A minibinder for HxsD

The target was the His-Xaa-Ser system protein HxsD from Paraburkholderia.

Target sequence: MDKEFRIRLLLALQASLLGYVSANIRAVSCGVAGENITVQVVFDGPIAEEDKAAMEEVGSELASHFARELVEMQCIRTDVPQPLRNSTLELLVYQRRE

Starting binder sequence: SEKRRQMIEVLAELYRQLRRDRGPGGLTEEERAAFRKFFELKRENGGEINSEEVLEEFKRVLKEVIEAAEKNPDQLSPEVKALIEELEALIQ

Structure prediction before any mutation:
Amino acid sequence: MDKEFRIRLLLALQASLLGYVSANIRAVSCGVAGENITVQVVFDGPIAEEDKAAMEEVGSELASHFARELVEMQCIRTDVPQPLRNSTLELLVYQRRE
Amino acid sequence: SEKRRQMIEVLAELYRQLRRDRGPGGLTEEERAAFRKFFELKRENGGEINSEEVLEEFKRVLKEVIEAAEKNPDQLSPEVKALIEELEALIQ
């Protein structure tokens, strides 16, 4: 992955997350394959419809920063004390203090 | 061209500005539905407008977005109003 694209992606995702990281989110990470951007959002406990709607808004804003790339938001439940190591993609942008 | 690319870019900027102005959950259901159509259409076409048919689809969605936003004119910041004017100029 190009360094300039990585920086742009991480800054865009950080901006898209402002005001949207609720207390039950454990981690947010992303990865890129071709023109597909995948964002994984890891929740502690049940994922409510409001959580899914908020992540759809994050995904829409993230997509707005890119002309060609497609964004997929994945909401994943991994409760404490389960470790995050199998629930994150390579580019970690947020990790909750446990 | 450039006008087609600008249409997509200004619509995207309008979405971002509305989110900044209003915060989480601030968009109406009608606004969300119109922007969902925009992002789906953008996804289907790889972020490009390559035919007259696709152009007309984007123009319909653009008009839906403006109509939805203007149902609450007191909720439109000067920045949003300027973006709407820019979009209207692009569909002339």

All structures and binding outcomes described here were computed, and none was measured in an assay.

In the first trial, the binder carrying Arg32Lys, Arg43Gln and Glu48Arg was predicted to bind about as well as the parent sequence, meaning the best design so far, here the starting one. Position 32 had no lasting contact either way, and Gln43 rested on target Leu70 as arginine had. Loop residue 48 exchanged a salt bridge with target Arg68 for a meeting of like charges, and binder Arg36 lost its bridge to target Glu56. The contacts did not explain why these losses cost so little. The swaps were not kept.

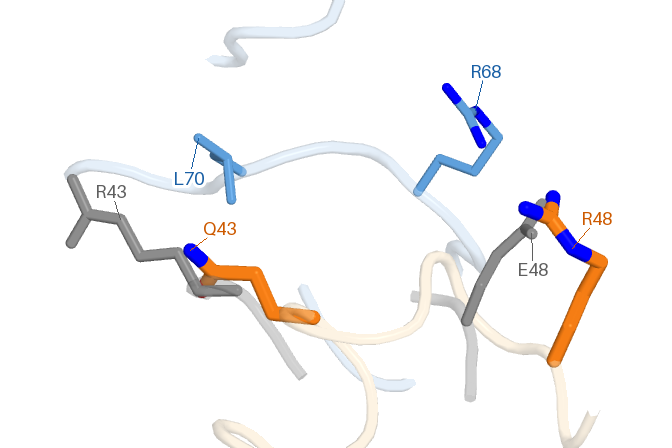
Glu48Arg and Arg43Gln near target Arg68 and Leu70, with old side chains in gray, new ones in orange and target residues in blue. These views use one predicted model apiece and draw its polar contacts as dashes; the description keeps to bonds found in a majority of the models.

When Ala12His and Arg19Trp were introduced into the binder's first helix, the predicted result was severely impaired binding, with no reliable placement on the target. Ala12 had sat against target Ser64, while Arg19 had formed a salt bridge with target Glu61 and hydrogen bonds to target Tyr20 and the Ser16 backbone. Crowding at position 12 or lost charge at 19 could have been responsible.

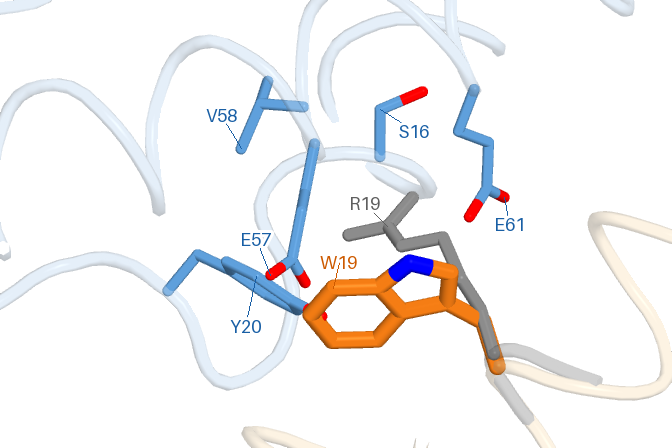
Arg19Trp, overlaid on the parent pose, near target Ser16, Tyr20 and Glu61.

The variant with Arg5Leu, Ala12Asn and Arg43Lys was modelled to associate with the target more readily than the parent sequence. Leu5 made no steady contact, while Asn12 and Lys43 preserved the packing on target Ser64 and Leu70, respectively. A hydrogen bond to the target's Glu57 backbone passed from binder Tyr15 to Arg19, and binder Arg16 lost its packing on target Glu61 and its bond to the Ser64 side chain. These shifts offered no clear reason for the gain. All three swaps were carried forward.

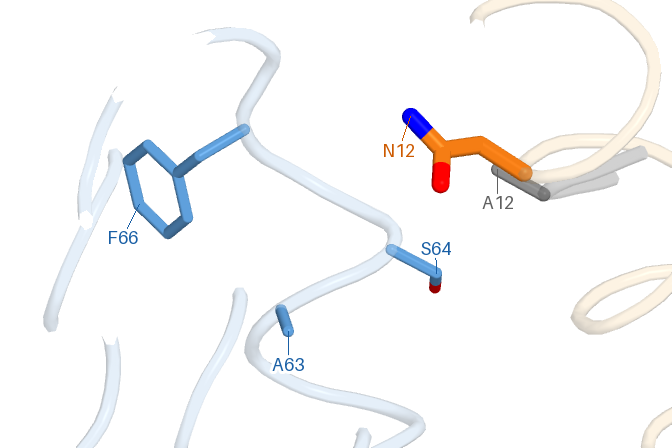
Ala12Asn beside target Ala63, Ser64 and Phe66.

The binder carrying Arg16Lys, Arg36Tyr and Phe39Asn underperformed the parent sequence in predicted binding. Lys16 still lay against target Ser64 but lost arginine's hydrogen bond to that backbone and its contact with target His65. Tyr36 touched target Glu56 without a salt bridge, and Asn39 only grazed part of the target patch of Ser60, Ala63 and Ser64 that phenylalanine had covered. Together these losses apparently outweighed new contacts made by binder Ile8, Asn12 and Tyr15.

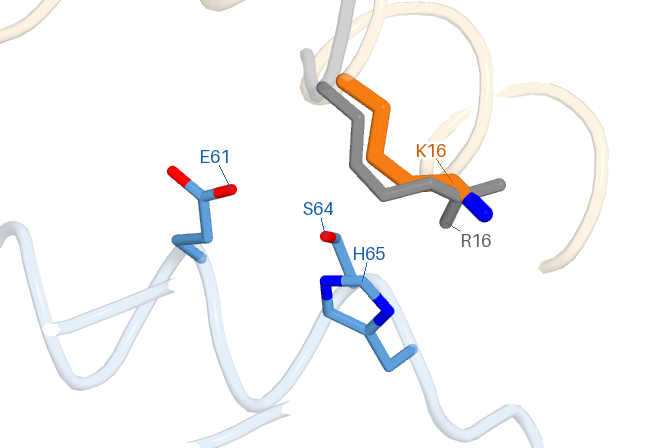
Arg16Lys beside target Glu61, Ser64 and His65.

When Arg16Phe was introduced alone, the computed verdict was a large loss of binding, and no dependable complex emerged. Arg16 had packed against target Ser64 and His65 while hydrogen bonding to the Ser64 backbone. A rigid phenyl ring cannot donate that bond, and lysine had also lost it, which suggested that this site suited the reach and multiple donors of arginine.

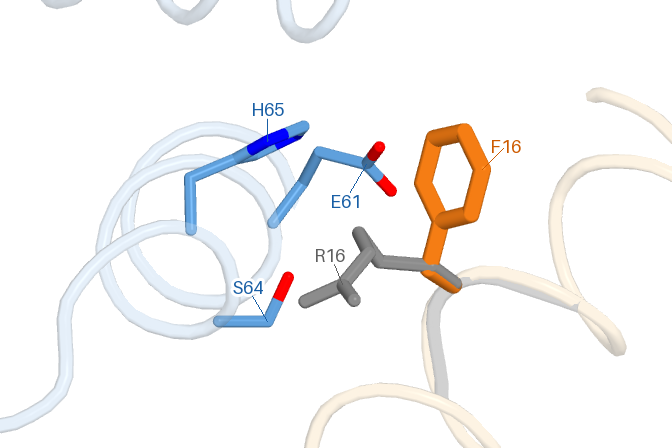
Arg16Phe, overlaid on the parent pose, near target Glu61, Ser64 and His65.

The Asn12Pro variant was predicted to associate far less readily than the parent sequence and had no trustworthy bound arrangement. Asn12 had packed against target Ser64 from within the binder's first helix. Proline lacks the backbone amide hydrogen that a helix uses, so it may have distorted the segment that also presented Arg16 and Arg19.

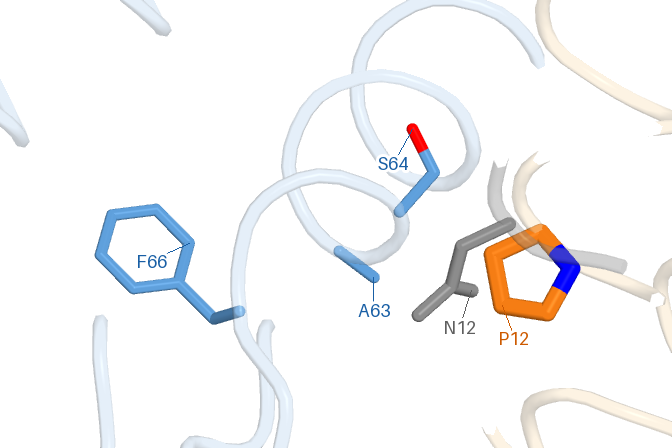
Asn12Pro beside target Ala63, Ser64 and Phe66.

The binder carrying Arg16Lys and Arg32Tyr fell far below the parent sequence in predicted binding and could not be placed with confidence. Arg32, in the second helix, had only brushed target Glu57. Lysine probably again gave up the backbone bond made by Arg16, but it had allowed a defined complex earlier, so the bulky, uncharged tyrosine may also have contributed.

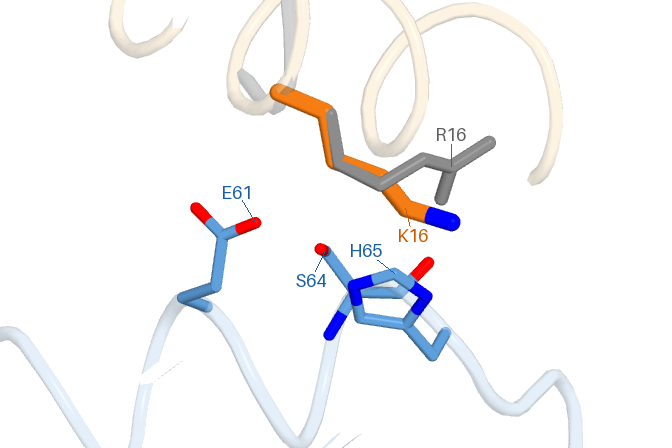
Arg16Lys, overlaid on the parent pose, near target Glu61, Ser64 and His65.

With Lys42Glu introduced, predicted binding was severely impaired and the complex became uncertain. From the second helix, Lys42 had donated hydrogen bonds to the backbone of target Ala63 and Phe66, where a target helix ends, and had lain against target Ala67. Carbonyl oxygens exposed at a helix end favor a positive donor, so a carboxylate was probably repelled.

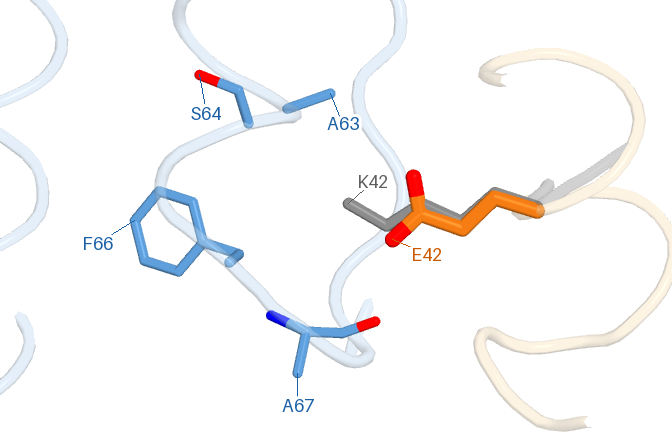
Lys42Glu, overlaid on the parent pose, near target Ala63, Phe66 and Ala67.

The Asn12Thr variant was modelled to associate far less readily than the parent sequence, without a settled binding position. Both alanine and asparagine had fitted against target Ser64. Threonine branches next to the backbone, which may have crowded this close approach or weakened the helix.

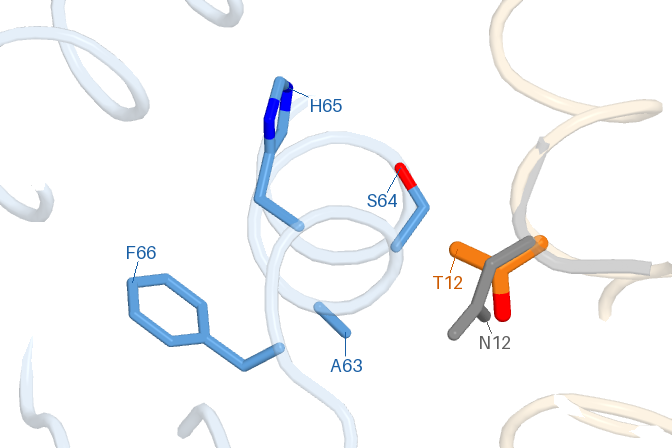
Asn12Thr, overlaid on the parent pose, near target Ser64, His65 and Phe66.

The binder carrying Tyr15Pro, Arg19Glu and Pro24Met greatly underperformed the parent sequence in computed binding and yielded no reliable complex. Tyr15 had covered target Ser60 and Glu61, Arg19 had paired with that glutamate, and loop residue Pro24 had rested on target Gly19 and Tyr20. A proline within the helix, an acid facing an acid and a loosened loop were all plausible causes.

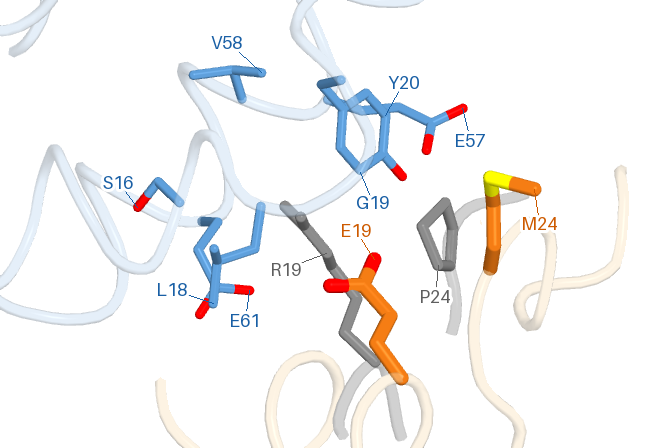
Arg19Glu and Pro24Met, overlaid on the parent pose, near target Gly19, Tyr20 and Glu61.

When Glu48Arg was introduced alone, the predicted verdict for binding was improvement, and the swap was kept. The loop gave up its salt bridge with target Arg68 and formed one with target Glu35. The new pairing apparently outweighed both the nearby positive charge of Arg68 and the loss of binder Lys43's packing on target Leu70. No such bridge had appeared in the first trial, where the same swap had different companions.

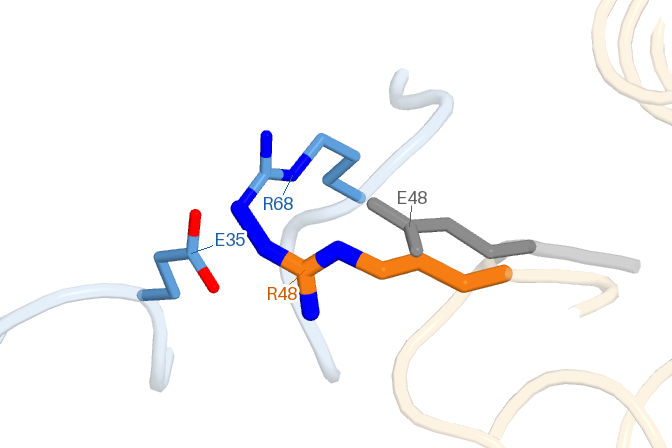
Glu48Arg with target Glu35 and Arg68.

The variant with Leu5Ile and Phe39Gln was expected to associate less readily than the parent sequence. Position 5 only skimmed the target either way. Gln39 scarcely reached target Ser60 and Ala63 and lost target Ser64, much as Asn39 had. This suggested that a broad ring covered these small residues better than an amide, although neither trial isolated the swap.

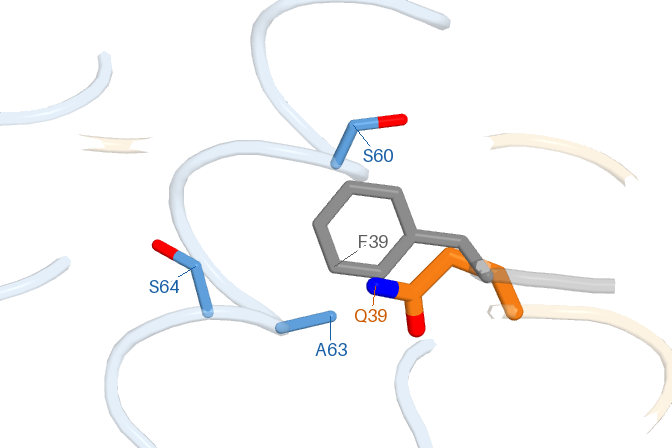
Phe39Gln facing target Ser60, Ala63 and Ser64.

The binder carrying Leu5Ile and Lys42Val was predicted to bind far worse than the parent sequence, and its placement was unresolved. Leu5 had merely grazed target Ala67, whereas Lys42 had bonded to the backbone of target Ala63 and Phe66. Valine's short, nonpolar side chain cannot make those bonds, so it was the likelier cause.

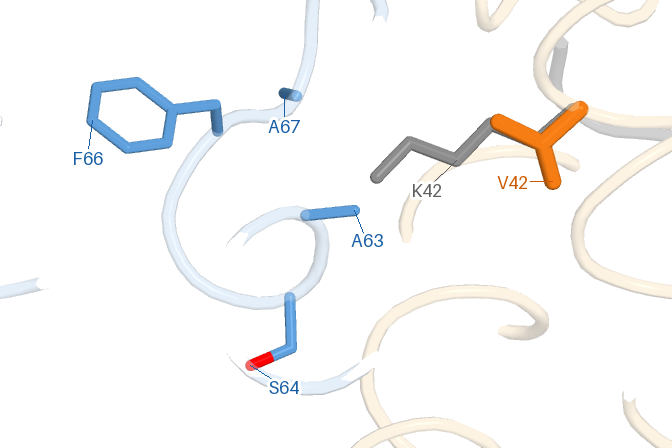
Lys42Val near target Ala63, Phe66 and Ala67.

When Arg19Val, Gly47Pro and Arg48Lys were introduced, the computed result was impaired binding. Val19 hardly reached target Glu61, losing arginine's salt bridge, its backbone hydrogen bonds and its packing on target Tyr20. Pro47 lost glycine's faint contacts, and Lys48, though still positive, did not sustain the bridge to target Glu35. Either lost bridge could have mattered, and proline may have redirected the loop.

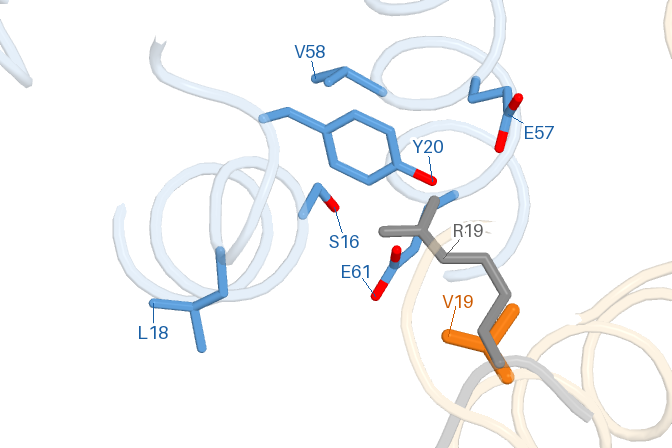
Arg19Val near target Tyr20, Glu57 and Glu61.

The variant with Glu2Asp, Lys3Arg and Asn50Ser was modelled to associate more readily than the parent sequence. None of these positions held a steady contact with the target before or after, so the contacts did not explain the gain. All three swaps were retained.

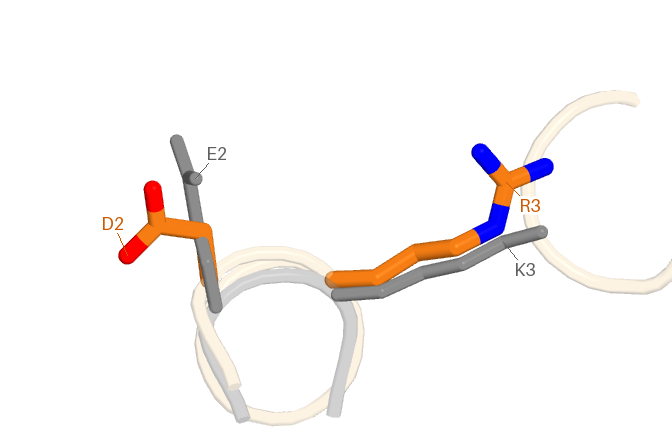
Glu2Asp and Lys3Arg, with no target residue close enough to be drawn.

The binder carrying Tyr15Asn and Arg32Lys outperformed the parent sequence in predicted binding, and both swaps were kept. Where tyrosine had lain across target Ser60 and Glu61, Asn15 hydrogen bonded to Ser60 and packed against target Ser64. Lys32 settled onto target Glu57, which arginine had only brushed. Binder Arg19 left target Tyr20, moved its salt bridge from Glu61 to Glu57 and bonded to Ser60, while binder Lys42 gained a bond to the target's Ala67 backbone. The smaller residue at 15 may have made room for this rearrangement, but neither swap was tested alone.

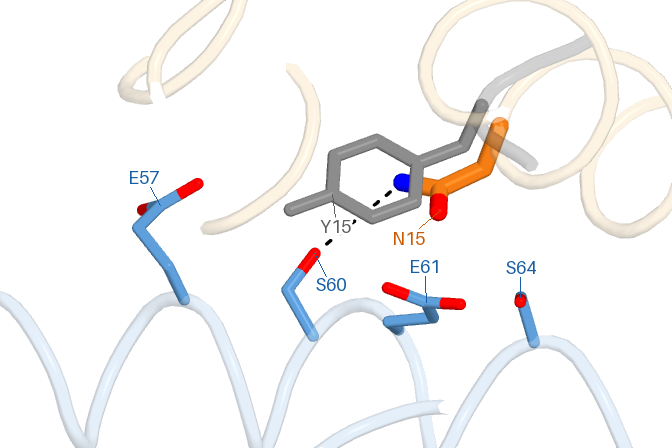
Tyr15Asn among target Glu57, Ser60, Glu61 and Ser64.

With Ile8Tyr, Arg19Met and Gly46Ala introduced, the predicted verdict was a large impairment, with no credible bound structure. Ile8 had packed against target Ala67, and Gly46 had lightly touched target Leu70, so added bulk at either site may have interfered. Methionine could reproduce neither Arg19's salt bridge with target Glu57 nor its hydrogen bond to target Ser60.

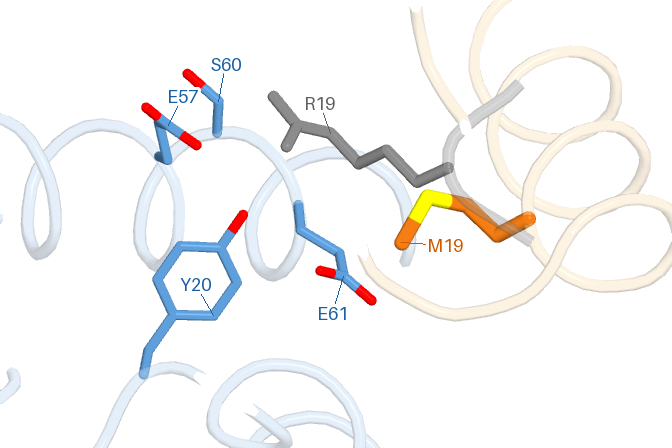
Arg19Met near target Glu57, Ser60 and Glu61.

The best design overall carried Glu2Asp, Lys3Arg, Arg5Leu, Ala12Asn, Tyr15Asn, Arg32Lys, Arg43Lys, Glu48Arg and Asn50Ser. It had a confidently modelled interface and was predicted to bind far better than the starting binder.

Final sequence: SDRRLQMIEVLNELNRQLRRDRGPGGLTEEEKAAFRKFFELKKENGGRISSEEVLEEFKRVLKEVIEAAEKNPDQLSPEVKALIEELEALIQ

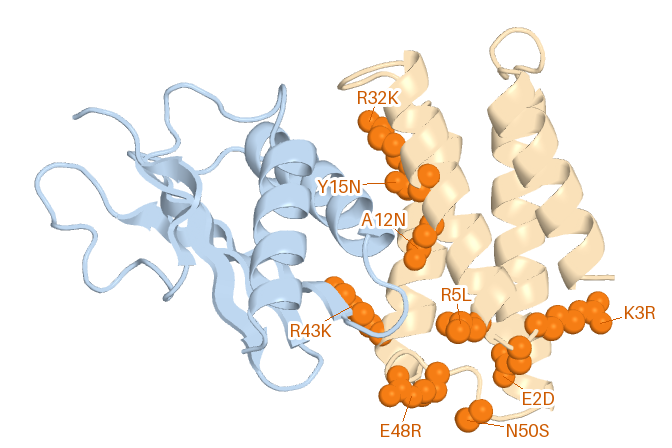
The final complex, with the target in pale blue, the binder in pale orange and side chains that differ from the start as orange spheres.

The predictions favored a binder that met the target's acidic residues with positive side chains: Arg19 and Lys32 at target Glu57, Arg36 at Glu56 and Arg48 at Glu35. They also favored hydrogen bond donors for the exposed backbone at and beyond the end of the target helix, with binder Arg16 reaching Ser64, Asn12 reaching Phe66, Lys42 reaching Phe66, Ala67 and Glu69, and Lys43 reaching Val71. The small target residues Ser60, Ala63 and Ser64 appeared best served by an aromatic ring at binder position 39 and a compact polar residue at 15. At the edges, binder Ile8 packed against target Ala67, and binder Pro24 against target Gly19 and Tyr20.

The clearest things to avoid, according to predictions for single swaps, were proline or threonine at binder position 12, phenylalanine at 16 and glutamate at 42. Combined swaps argued, less directly, against replacing Arg19, shortening Arg16 to lysine, putting valine at 42 or exchanging Phe39 for an amide.